The binder covered a surface of 7,8-dihydroneopterin aldolase from Cyanophyceae made mostly of two stretches of chain: a short helix with its flanking loop residues, and a proline-rich loop. The binder was a nanobody, whose three variable loops are called CDR1, CDR2 and CDR3.

Target sequence: MDILHVKGIRGYGYTGYFDAEQSLGQWFEVDLTFWLDLSVAGKSDDLDDTLDYGQAATITQEIIKTSKFKMVERLADAIATAMLDLDPVDKVKVCLTKCQPPIPEFEGEIQLEIVRSRS

Starting nanobody: EVQLVESGGGLVQPGGSLRLSCTTSTSLLSFSFIGWYRQAPGKQRELVASIDFSGRTVYADSMKGRFTISRDNARNTVFLEMNNLTTEDTAVYYCNAAISLGLRSYGEYWGQGTQVTVSS

Co-folded model of the target and the binder:
């Protein structure tokens, strides 16, 4: 089982619990980890035998920018679901970072990591 | 117990201006957001303007350029300056404070509201 990473996907999104948070928006960052078999593309040298990681990044950015969920758990799940619709993805990890959480005197980040597989 | 007390509402002619005040019983910096909502008769309550603990501000699109939110942290007071008022701005204006106390602790506090009436 091989691994492919698509890291550093940034988008300005409007997912947040508070109304003002959704209106203000914030930066989200996503790292994707895919479990897949890369041996076929490694031997064939054929684009059709591997993941379109450009599409994966573009779809993720679009979900971040257009979604207005209350919970970051919901946003991460939506991204994972969309990633599992891509060939040849069987398993994906989504690492979603809320870069500017609205917690007074807290200068850190909130990061959620979920793993999803085709059932 | 957090208390929010609004003042500054009243009757004003179209094109006029008003300044609303909201004084809190605790530090403004303890809230994630503090600001103003309004509710006109028969309509849903809507966000007007808000300011976060770091000083970033947000305005509803229809208020952009006409309304200004500001604060005096030493006096625990947030202000809404409303200019070029129209009859569509007639509503009860509510002070609102939102707080995140951690992952699962969320709170909202509301004032009792102050009436703003714009009529000729």
């Amino acid at each position: 089982m091989d691994i492919l990473h698509v890291k550093g996907i940034r988008g300005y999104g409007y997912t947040g619990y508070f109304d003002a948070e959704q209106s203000l928006g914030q930066w989200f960052e996503v790292d994707l980890t895919f479990w897949l078999d890369l041996s076929v593309a490694g031997k064939s040298d054929d684009l059709d035998d591997t993941l379109d990681y450009g599409q994966a990044a573009t779809i993720t950015q679009e979900i971040i920018k257009t979604s207005k969920f209350k919970m970051v758990e919901r946003l991460a799940d939506a991204i994972a679901t969309a990633m599992l619709d891509l060939d040849p993805v069987d398993k994906v990890k989504v690492c979603l970072t809320k870069c500017q959480p609205p917690i007074p005197e807290f200068e850190g980040e909130i990061q959620l990591e979920i793993v999803r597989s085709r059932s | 117990e957090v208390q929010l007390v609004e003042s500054g509402g009243g009757l004003v002619q179209p094109g006029g201006s008003l300044r609303l005040s909201c004084t809190t019983s605790t530090s403004l910096l303890s809230f994630s957001f503090i600001g103003w909502y309004r509710q006109a008769p028969g309509k849903q309550r809507e966000l007007v303007a808000s300011i976060d603990f770091s000083g970033r501000t947000v305005y509803a699109d229809s208020m952009k350029g006409r309304f200004t939110i500001s604060r005096d942290n030493a006096r625990n007071t947030v202000f809404l300056e409303m200019n070029n008022l129209t009859t569509e701005d007639t509503a009860v204006y509510y002070c609102n404070a939102a707080i995140s106390l951690g992952l699962r602790s969320y709170g909202e506090y509301w004032g009792q509201g102050t009436q703003v009436t714009v009529s000729s």

Residues are numbered sequentially along each chain, not by an antibody scheme. All structures and effects described here came from computation, and none from experiment.

In the starting model, the nanobody met the target from Tyr17 to Leu24 and from Pro102 to Pro104. Each candidate was built on the best design so far, called the working design, and compared with it. The changes were always in the binder.

## Candidate 1: positions 53 and 98

This candidate put tryptophan in place of Phe53 in CDR2 and aspartate in place of Ala98 in CDR3. Phe53 had rested on the target's Pro102, Ile103 and Pro104, and Ala98 on its Phe18.

The pair appeared to improve predicted binding and was carried forward. Trp53 reached along the target loop from Ile103 to Glu107 and hydrogen-bonded to the backbone of Ile103, while Asp98 stayed against Phe18. The binder's Phe33 gained the target's Leu24, and its Tyr37 lost a hydrogen bond to Asp19. Tryptophan's broad ring and NH donor offered a plausible explanation, though Asp98 may have contributed.

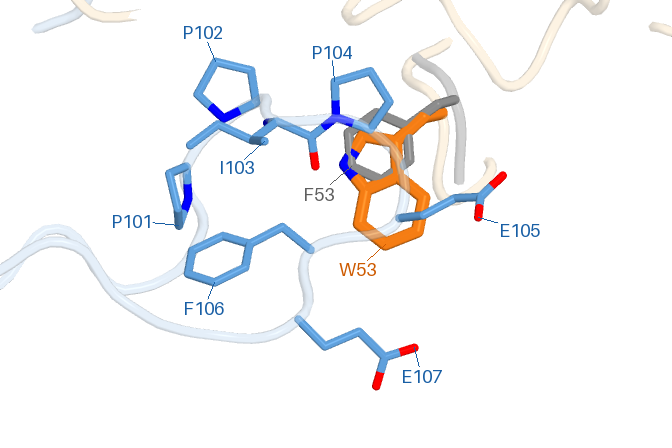
Tryptophan in place of Phe53 beside target residues Pro101 to Glu107, with the old side chain gray, the new one orange and the target's residues blue. These views use one predicted model apiece and draw its polar contacts as dashes; the discussion ignores those that don't recur across predictions.

## Candidate 2: positions 33, 56, 58 and 100

The changes were asparagine in place of Phe33, isoleucine in place of Arg56, serine in place of Val58 and phenylalanine in place of Ser100. In CDR1, Phe33 had touched the target's Phe18, Ala20, Glu21, Leu24 and Pro102. Arg56 had lain against Leu24 and hydrogen-bonded to the target's Gln100. Val58 had met Ser23 and Leu24, and Ser100 had met Phe18.

When these changes were made, predicted binding fell sharply, and the candidate was dropped. No reliable complex could be modelled. Losing a ring that bridged both target stretches may have hurt, but any of the changes could have been responsible.

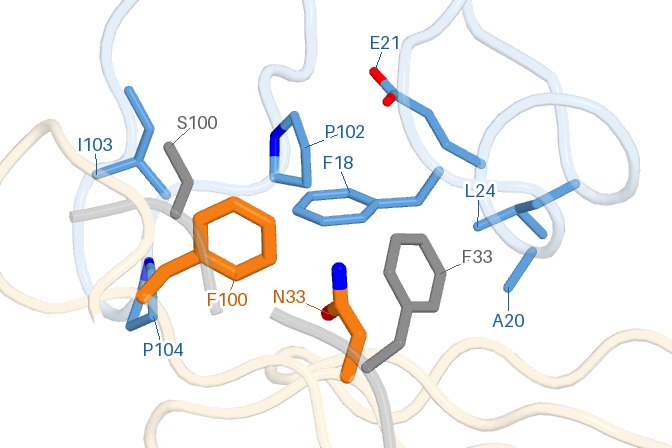
Asparagine in place of Phe33 and phenylalanine in place of Ser100, laid onto the working design's pose near target Phe18, Leu24 and Pro102.

## Candidate 3: positions 99 and 106

CDR3 received leucine in place of Ile99 and phenylalanine in place of Tyr106. Ile99 had only grazed the target's Phe18, whereas Tyr106 had leaned on both Tyr17 and Phe18.

Under these changes, the modelled interface became neither stronger nor weaker, so the working design stood. Both new residues kept the old contacts, suggesting that the tyrosine's hydroxyl added little.

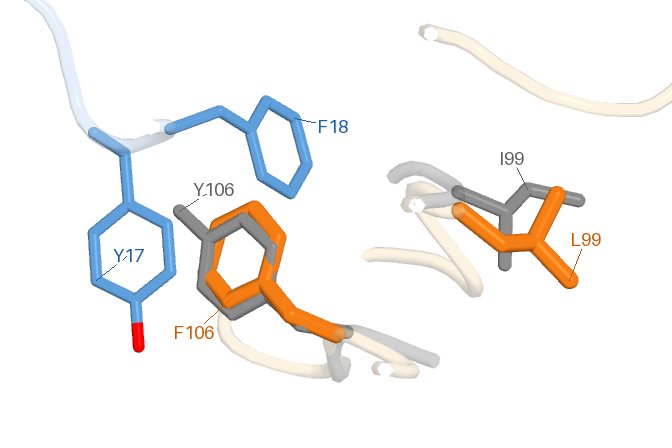
Phenylalanine in place of Tyr106 and leucine in place of Ile99, with target Tyr17 and Phe18.

## Candidate 4: positions 99 and 100

Leucine in place of Ile99 was now paired with glutamine in place of Ser100. Both old residues had faced the target's Phe18, Ile99 only marginally.

In this binder, the pair boosted predicted binding, and both changes were kept. Leu99 remained marginal, but the binder's Gln100 touched the target's Ile103 as well as Phe18. Since Leu99 had also been in the neutral third candidate, glutamine was the likelier cause, its longer side chain spanning the two target stretches.

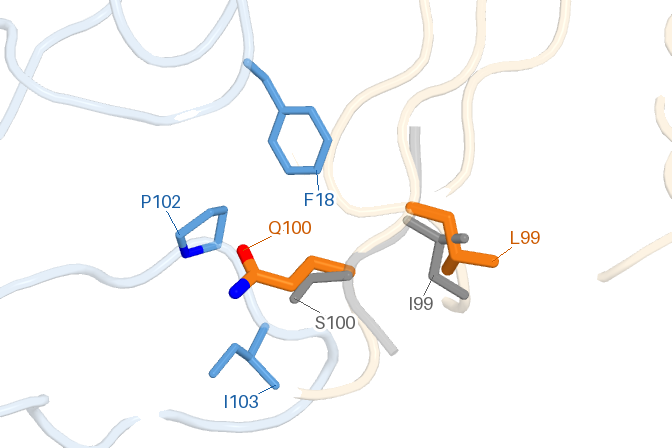
Glutamine in place of Ser100 and leucine in place of Ile99, with target Phe18, Pro102 and Ile103.

## Candidate 5: positions 32 and 52

This candidate carried tryptophan in place of Ser32 and methionine in place of Asp52. Ser32 had sat against the target's Phe18 and Pro102, hydrogen-bonding to the proline's backbone. Asp52 had brushed Leu24.

The changes appeared to impair predicted binding severely and were discarded. The binder's placement became uncertain. Tryptophan may have been too bulky for a site where serine made a close backbone bond, although Met52 could also have been at fault.

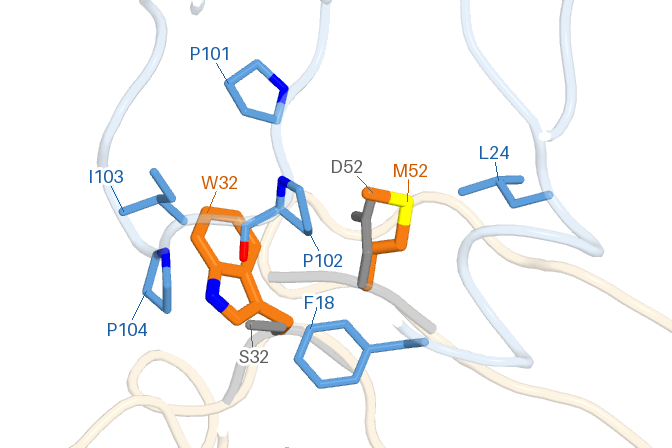
Tryptophan in place of Ser32 and methionine in place of Asp52, laid onto the working design's pose near target Phe18, Leu24 and Pro102.

## Candidate 6: positions 50 and 52

CDR2 took valine in place of Ser50 and lysine in place of Asp52. The old residues had made only glancing contact with the target, at Ala20 and Leu24 respectively.

With these changes made, expected binding dropped steeply, and neither was kept. No trustworthy pose emerged. Such faint contacts did not explain the loss; perhaps these small polar residues helped shape CDR2.

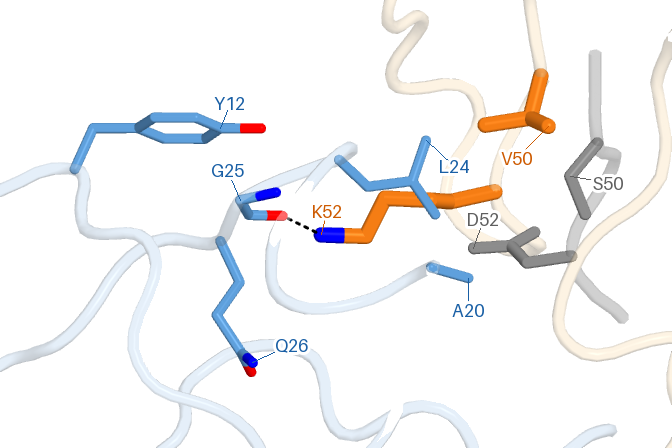
Lysine in place of Asp52 and valine in place of Ser50, with target Ala20, Leu24 and Gly25.

## Candidate 7: positions 33 and 52

Here the changes were valine in place of Phe33 and serine in place of Asp52. Phe33 had linked the target's Phe18 and helix to Pro102, while Asp52 had lain at the edge of Leu24.

Under this pair, the predicted interface became much weaker, and the working design was retained. The complex could not be placed with confidence. Valine is hydrophobic but probably lacked the ring's reach. Asp52, however, had also been replaced in the previous two candidates, so the cause remained open.

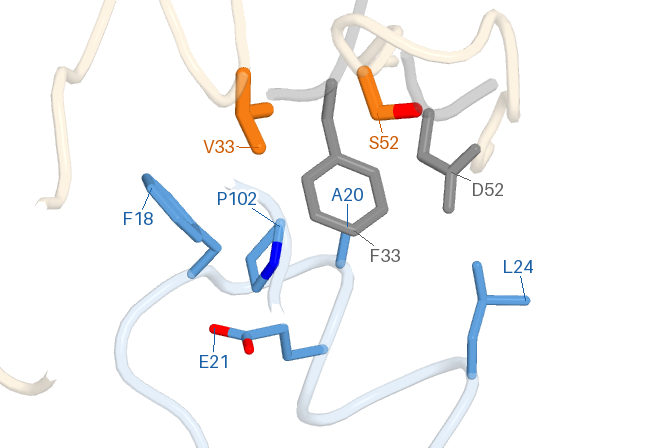
Valine in place of Phe33 and serine in place of Asp52, with target Phe18, Ala20, Leu24 and Pro102.

## Candidate 8: positions 58, 98, 99 and 106

This candidate had threonine in place of both Val58 and Asp98, phenylalanine in place of Leu99 and glutamine in place of Tyr106. Val58 had rested on the target's Ser23 and Leu24. Asp98 had touched Phe18, Leu99 had skimmed it, and Tyr106 had covered Tyr17 and Phe18.

In this binder, the set reduced predicted binding and was left behind. The new residues kept the old partners, Thr58 added hydrogen bonds to Ser23, and the binder's Tyr37 regained its bond to Asp19. However, its Arg56 lost bonds it had been making to the target's Tyr12 and Gly25 backbone, and its Gln100 left Ile103. New hydrogen bonds need not bring a net gain, since polar groups must give up water to form them.

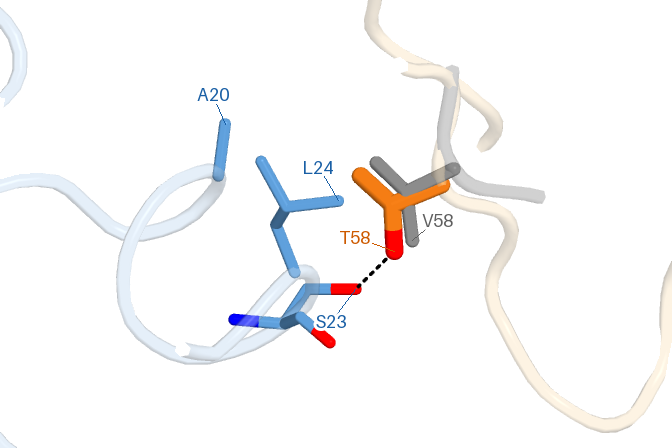
Threonine in place of Val58, with target Ala20, Ser23 and Leu24.

## Candidate 9: positions 53, 57, 98 and 106

The changes were phenylalanine in place of both Trp53 and Tyr106, isoleucine in place of Thr57 and alanine in place of Asp98. Trp53 had stretched along the target from Pro102 to Glu107, and Thr57 had grazed Leu24. Asp98 had met Phe18, and Tyr106 both Tyr17 and Phe18.

The set appeared to impair predicted binding and was not adopted. Phe53 reached only as far as the target's Pro104 and made no backbone bond. The other new residues kept their contacts. The binder's Leu99 gained Pro104, but its Arg56 lost the bonds to Tyr12 and Gly25. Reduced coverage of the loop was a likely contributor.

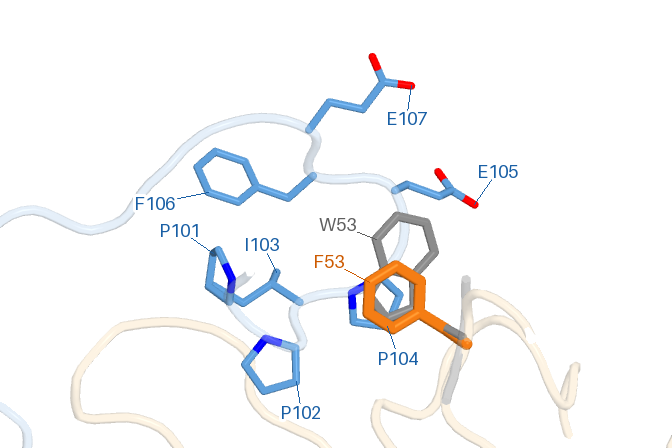
Phenylalanine in place of Trp53, with target Pro101 to Glu107.

## Candidate 10: positions 56 and 98

This pair was tyrosine in place of Arg56 and lysine in place of Asp98. Arg56 had lain on the target's Leu24 and hydrogen-bonded to its Tyr12, Gln100 and Gly25 backbone. Asp98 had touched Phe18.

Once the pair was introduced, computed binding went down sharply, and it was set aside. No dependable arrangement was found. Tyrosine could hardly reproduce arginine's spread of hydrogen-bond donors, and lysine reversed a charge at the interface; either might have mattered.

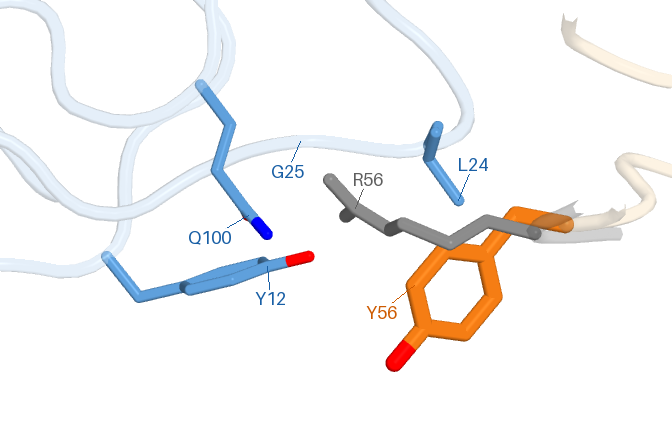
Tyrosine in place of Arg56, with target Tyr12, Leu24, Gly25 and Gln100.

## Candidate 11: positions 33, 57, 98 and 99

The candidate had tyrosine in place of both Phe33 and Asp98, isoleucine in place of Thr57 and aspartate in place of Leu99. Phe33 had sat among the target's Phe18, Ala20, Glu21, Leu24 and Pro102. Asp98 had touched Phe18, while Thr57 and Leu99 had only brushed Leu24 and Phe18 respectively.

Under these changes, the modelled interface became far weaker, and none was kept. The docking was too uncertain to read contacts from. A hydroxyl at position 33 or a large ring at 98 may have crowded Phe18, but the effects could not be separated.

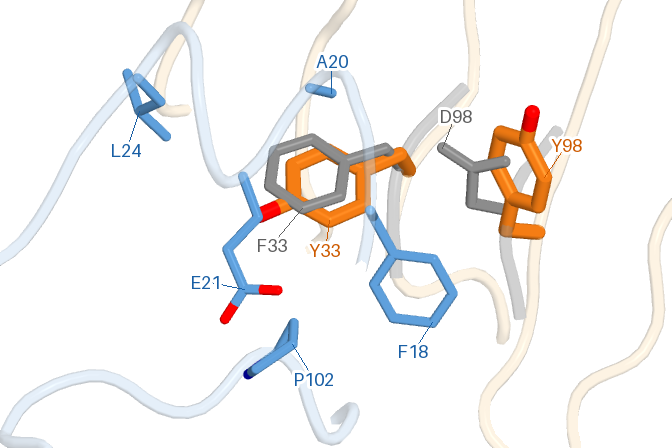
Tyrosine in place of both Phe33 and Asp98, with target Phe18, Ala20, Glu21, Leu24 and Pro102.

## Candidate 12: positions 33 and 53

Methionine in place of Phe33 came with isoleucine in place of Trp53. Phe33 had bridged the two target stretches, and Trp53 had followed the proline-rich loop, bonding to the backbone of Ile103.

In this binder, the pair greatly reduced predicted binding and was rejected. No credible pose remained. Both replacements were hydrophobic, which suggested that greasiness alone could not stand in for flat rings at one or both sites.

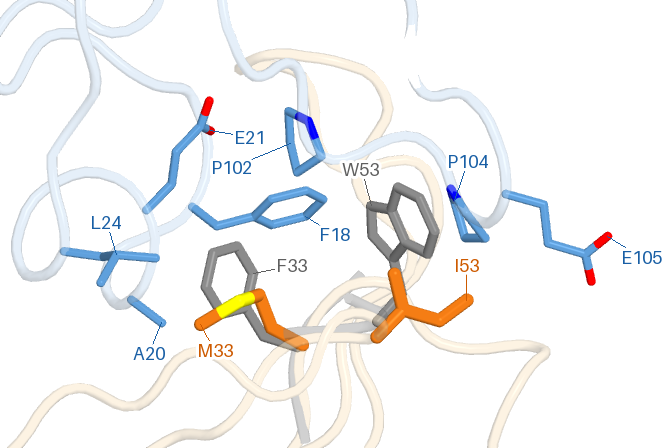
Isoleucine in place of Trp53 and methionine in place of Phe33, laid onto the working design's pose near target Phe18, Pro102 and Pro104.

## Candidate 13: positions 33 and 53

The same sites received lysine in place of Phe33 and histidine in place of Trp53. The old rings had covered the target's Phe18, part of its helix and its loop from Pro102 to Glu107.

These changes appeared to impair predicted binding badly, so the working design stayed. The model settled on no clear placement. Histidine offered a ring and an NH but much less surface, and lysine would have brought charge into a largely nonpolar site despite the nearby Glu21.

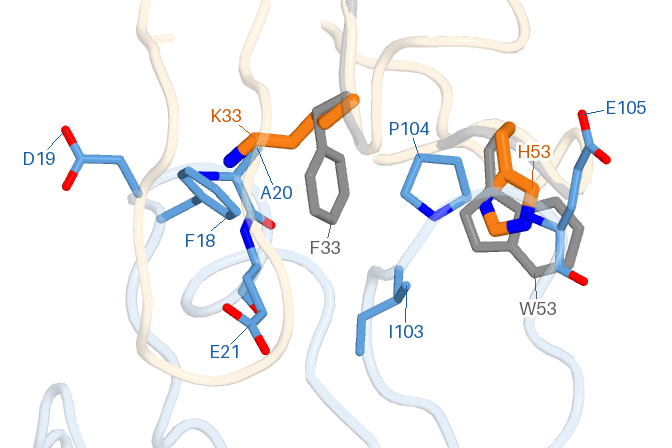
Histidine in place of Trp53 and lysine in place of Phe33, laid onto the working design's pose near target Phe18, Glu21 and Pro104.

## Candidate 14: positions 29, 31, 32 and 107

This candidate put phenylalanine in place of Leu29, leucine in place of Phe31 and aspartate in place of both Ser32 and Gly107. Leu29 and Phe31 had skimmed the target's Pro104, and Gly107 its Phe18. Ser32 had touched Phe18 and bonded to the backbone of Pro102.

With this set made, expected binding fell a long way, and it was discarded. No reliable pose resulted. Asp32 was a reasonable suspect, because a carboxylate cannot donate a hydrogen bond to a backbone carbonyl as serine can, but it was not tested alone.

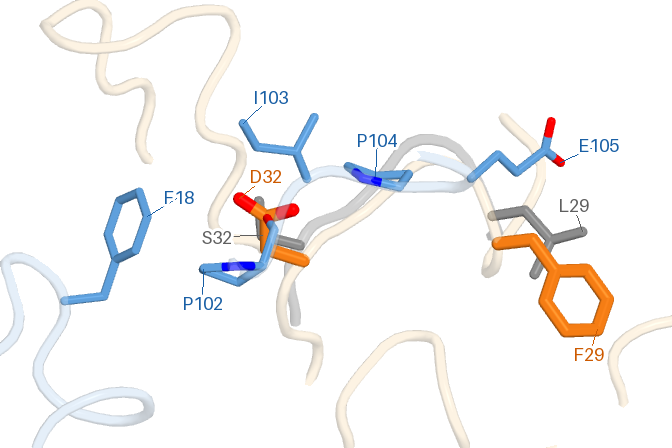
Aspartate in place of Ser32 and phenylalanine in place of Leu29, with target Phe18 and Pro102 to Glu105.

## Candidate 15: positions 53 and 98

Phenylalanine in place of Trp53 and alanine in place of Asp98 restored two starting residues. Trp53 had covered the target from Pro102 to Glu107, and Asp98 had touched Phe18.

Under this reversal, the predicted interface became weaker, so Trp53 and Asp98 stayed. Ala98 still met Phe18, but Phe53 gave up the target's Glu105 to Glu107 and the backbone bond, and the binder's Arg56 lost its hydrogen bonds. A restored bond from the binder's Tyr37 to Asp19 and new contacts with the target's Ala20 and Ile110 evidently did not compensate. This supported the first candidate's pair without separating its members.

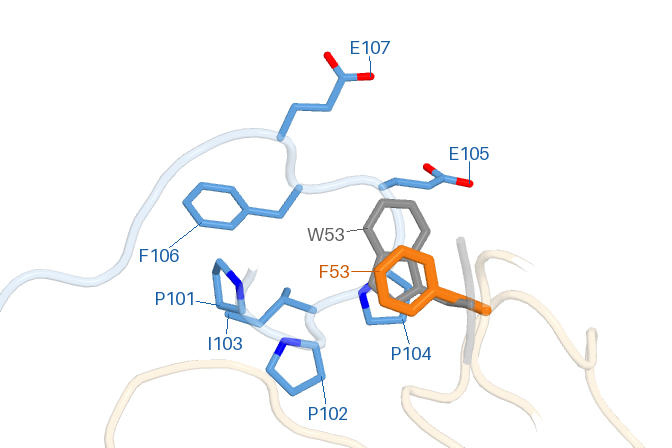
Phenylalanine in place of Trp53, beside the target loop from Pro101 to Glu107.

## Candidate 16: positions 29, 31, 54 and 107

The changes were serine in place of Leu29, leucine in place of Phe31, arginine in place of Ser54 and lysine in place of Gly107. Leu29 and Phe31 had grazed the target's Pro104, and Gly107 its Phe18. Ser54 had made no steady contact.

In this binder, the set boosted predicted binding and entered the working design. Arg54 lay against the target's Gln100 and hydrogen-bonded to the backbone of its Pro101 and Phe106, while the other new residues stayed peripheral. The binder's Leu99, Gln100 and Leu103 gained the target's Pro104, Pro102 and Ile110 respectively, though Arg56 lost its bonds to Tyr12 and Gly25.

Arginine's reach and multiple donors suit a loop with exposed carbonyls. That made Arg54 a plausible source of the gain, though no candidate isolated it.

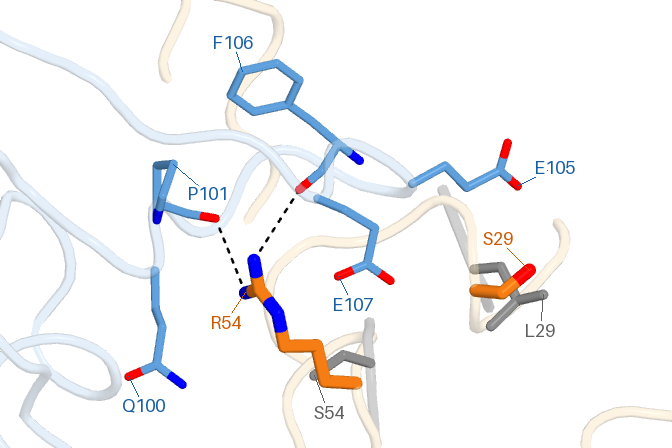
Arginine in place of Ser54 and serine in place of Leu29, with target Gln100, Pro101 and Glu105 to Glu107.

## Candidate 17: positions 30, 33, 100 and 108

This candidate had asparagine in place of both Ser30 and the binder's Gln100, tryptophan in place of Phe33 and leucine in place of Glu108. Ser30 had brushed the target's Pro104. Phe33 and Gln100 had each linked Phe18 to the proline-rich loop, and Glu108 had touched Phe18.

The changes appeared to impair predicted binding heavily and were dropped. The complex could not be modelled convincingly. Tryptophan may have overfilled the site at 33, or asparagine may have been too short to bridge at 100.

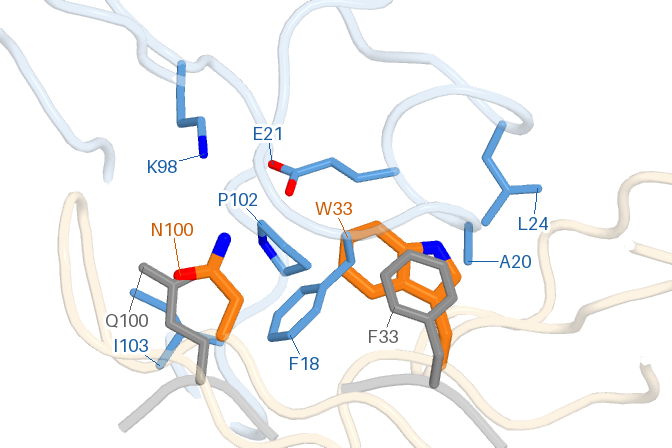
Tryptophan in place of Phe33 and asparagine in place of the binder's Gln100, with target Phe18, Leu24, Pro102 and Ile103.

## Candidate 18: positions 56, 98, 100 and 102

The binder received histidine in place of Arg56, isoleucine in place of Asp98, tryptophan in place of Gln100 and valine in place of Gly102. Arg56 had met the target's Leu24 and bonded to its Gln100, and Asp98 had touched Phe18. The binder's Gln100 had touched Phe18, Pro102 and Ile103, and Gly102 had grazed Ile103.

When these were made together, computed binding plunged, and the working design was retained. The binder's position was left in doubt. Added bulk in CDR3 and the loss of arginine's reach were both possible causes.

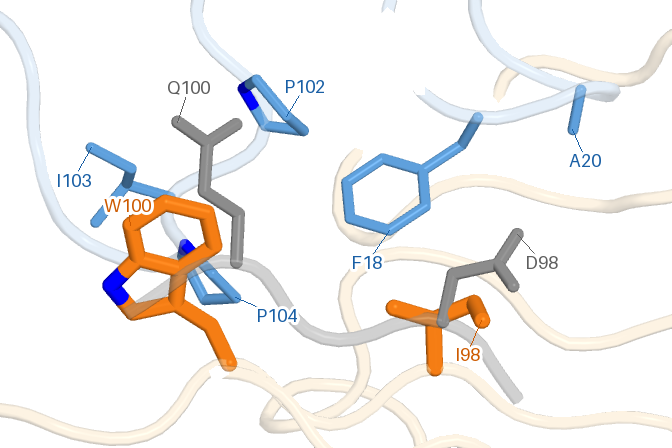
Tryptophan in place of the binder's Gln100 and isoleucine in place of Asp98, with target Phe18, Pro102 and Ile103.

## Candidate 19: positions 106 and 108

CDR3 took asparagine in place of Tyr106 and aspartate in place of Glu108. Tyr106 had leaned on the target's Tyr17 and Phe18, and Glu108 on Phe18.

Under this pair, the modelled interface became weaker, and it was not kept. Asn106 still touched both rings, but Asp108 made no steady contact. The binder's Trp53 also lost the target's Pro102, and its Leu103 lost Ile110. The shorter side chains probably covered the aromatic patch less well, consistent with the decline when glutamine occupied position 106.

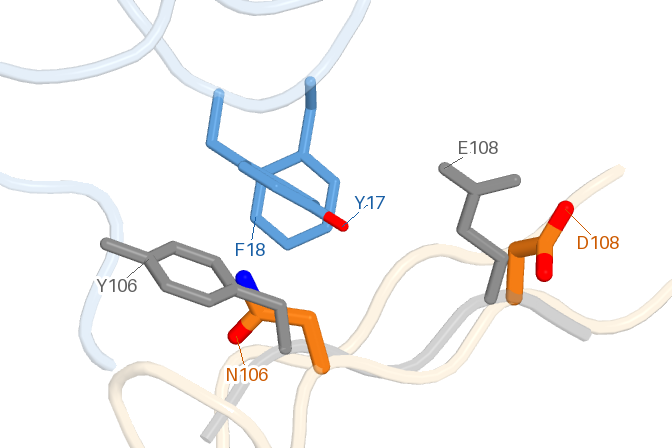
Asparagine in place of Tyr106 and aspartate in place of Glu108, with target Tyr17 and Phe18.

## The resulting design

The best design overall was candidate 16: EVQLVESGGGLVQPGGSLRLSCTTSTSLSSLSFIGWYRQAPGKQRELVASIDWRGRTVYADSMKGRFTISRDNARNTVFLEMNNLTTEDTAVYYCNADLQLGLRSYKEYWGQGTQVTVSS

It differed from the start by Ser29, Leu31, Trp53, Arg54, Asp98, Leu99, Gln100 and Lys107. Its predicted binding was far better than the starting nanobody's, although the modelled interface was only moderately confident.

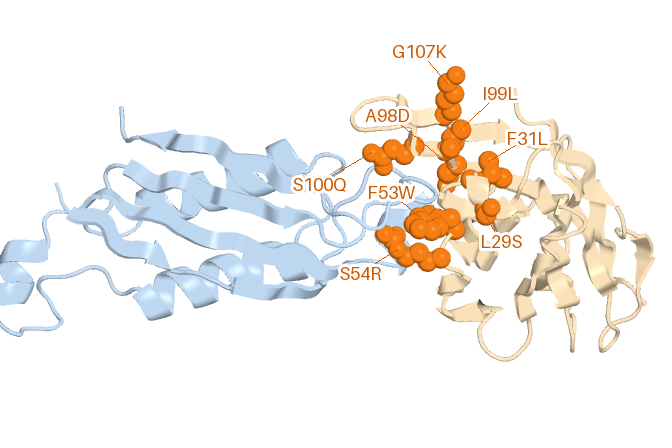
The whole final complex, with the target pale blue, the binder pale orange and the side chains that differ from the start as orange spheres.

The predictions favored a binder that held both the target's Tyr17 to Leu24 stretch and its proline-rich loop. Between them, they favored phenylalanine at binder position 33, a small hydrogen-bond donor at 32 and glutamine at 100. Along the loop, they favored broad side chains or long ones able to bond to backbone: tryptophan at 53, accompanied by Asp98, and arginine at 54. Arg56 and Val58 covered the target's Leu24. Over its Tyr17 and Phe18, either tyrosine or phenylalanine served at binder position 106, with Glu108 alongside.

The predictions argued against smaller residues at 53, polar amides at 106 and large rings at 98 or 100. Every candidate that replaced Ser32, Phe33, Asp52 or Arg56 fared far worse in the models. Since those changes always came with others, the evidence favored leaving these residues alone without proving each one essential.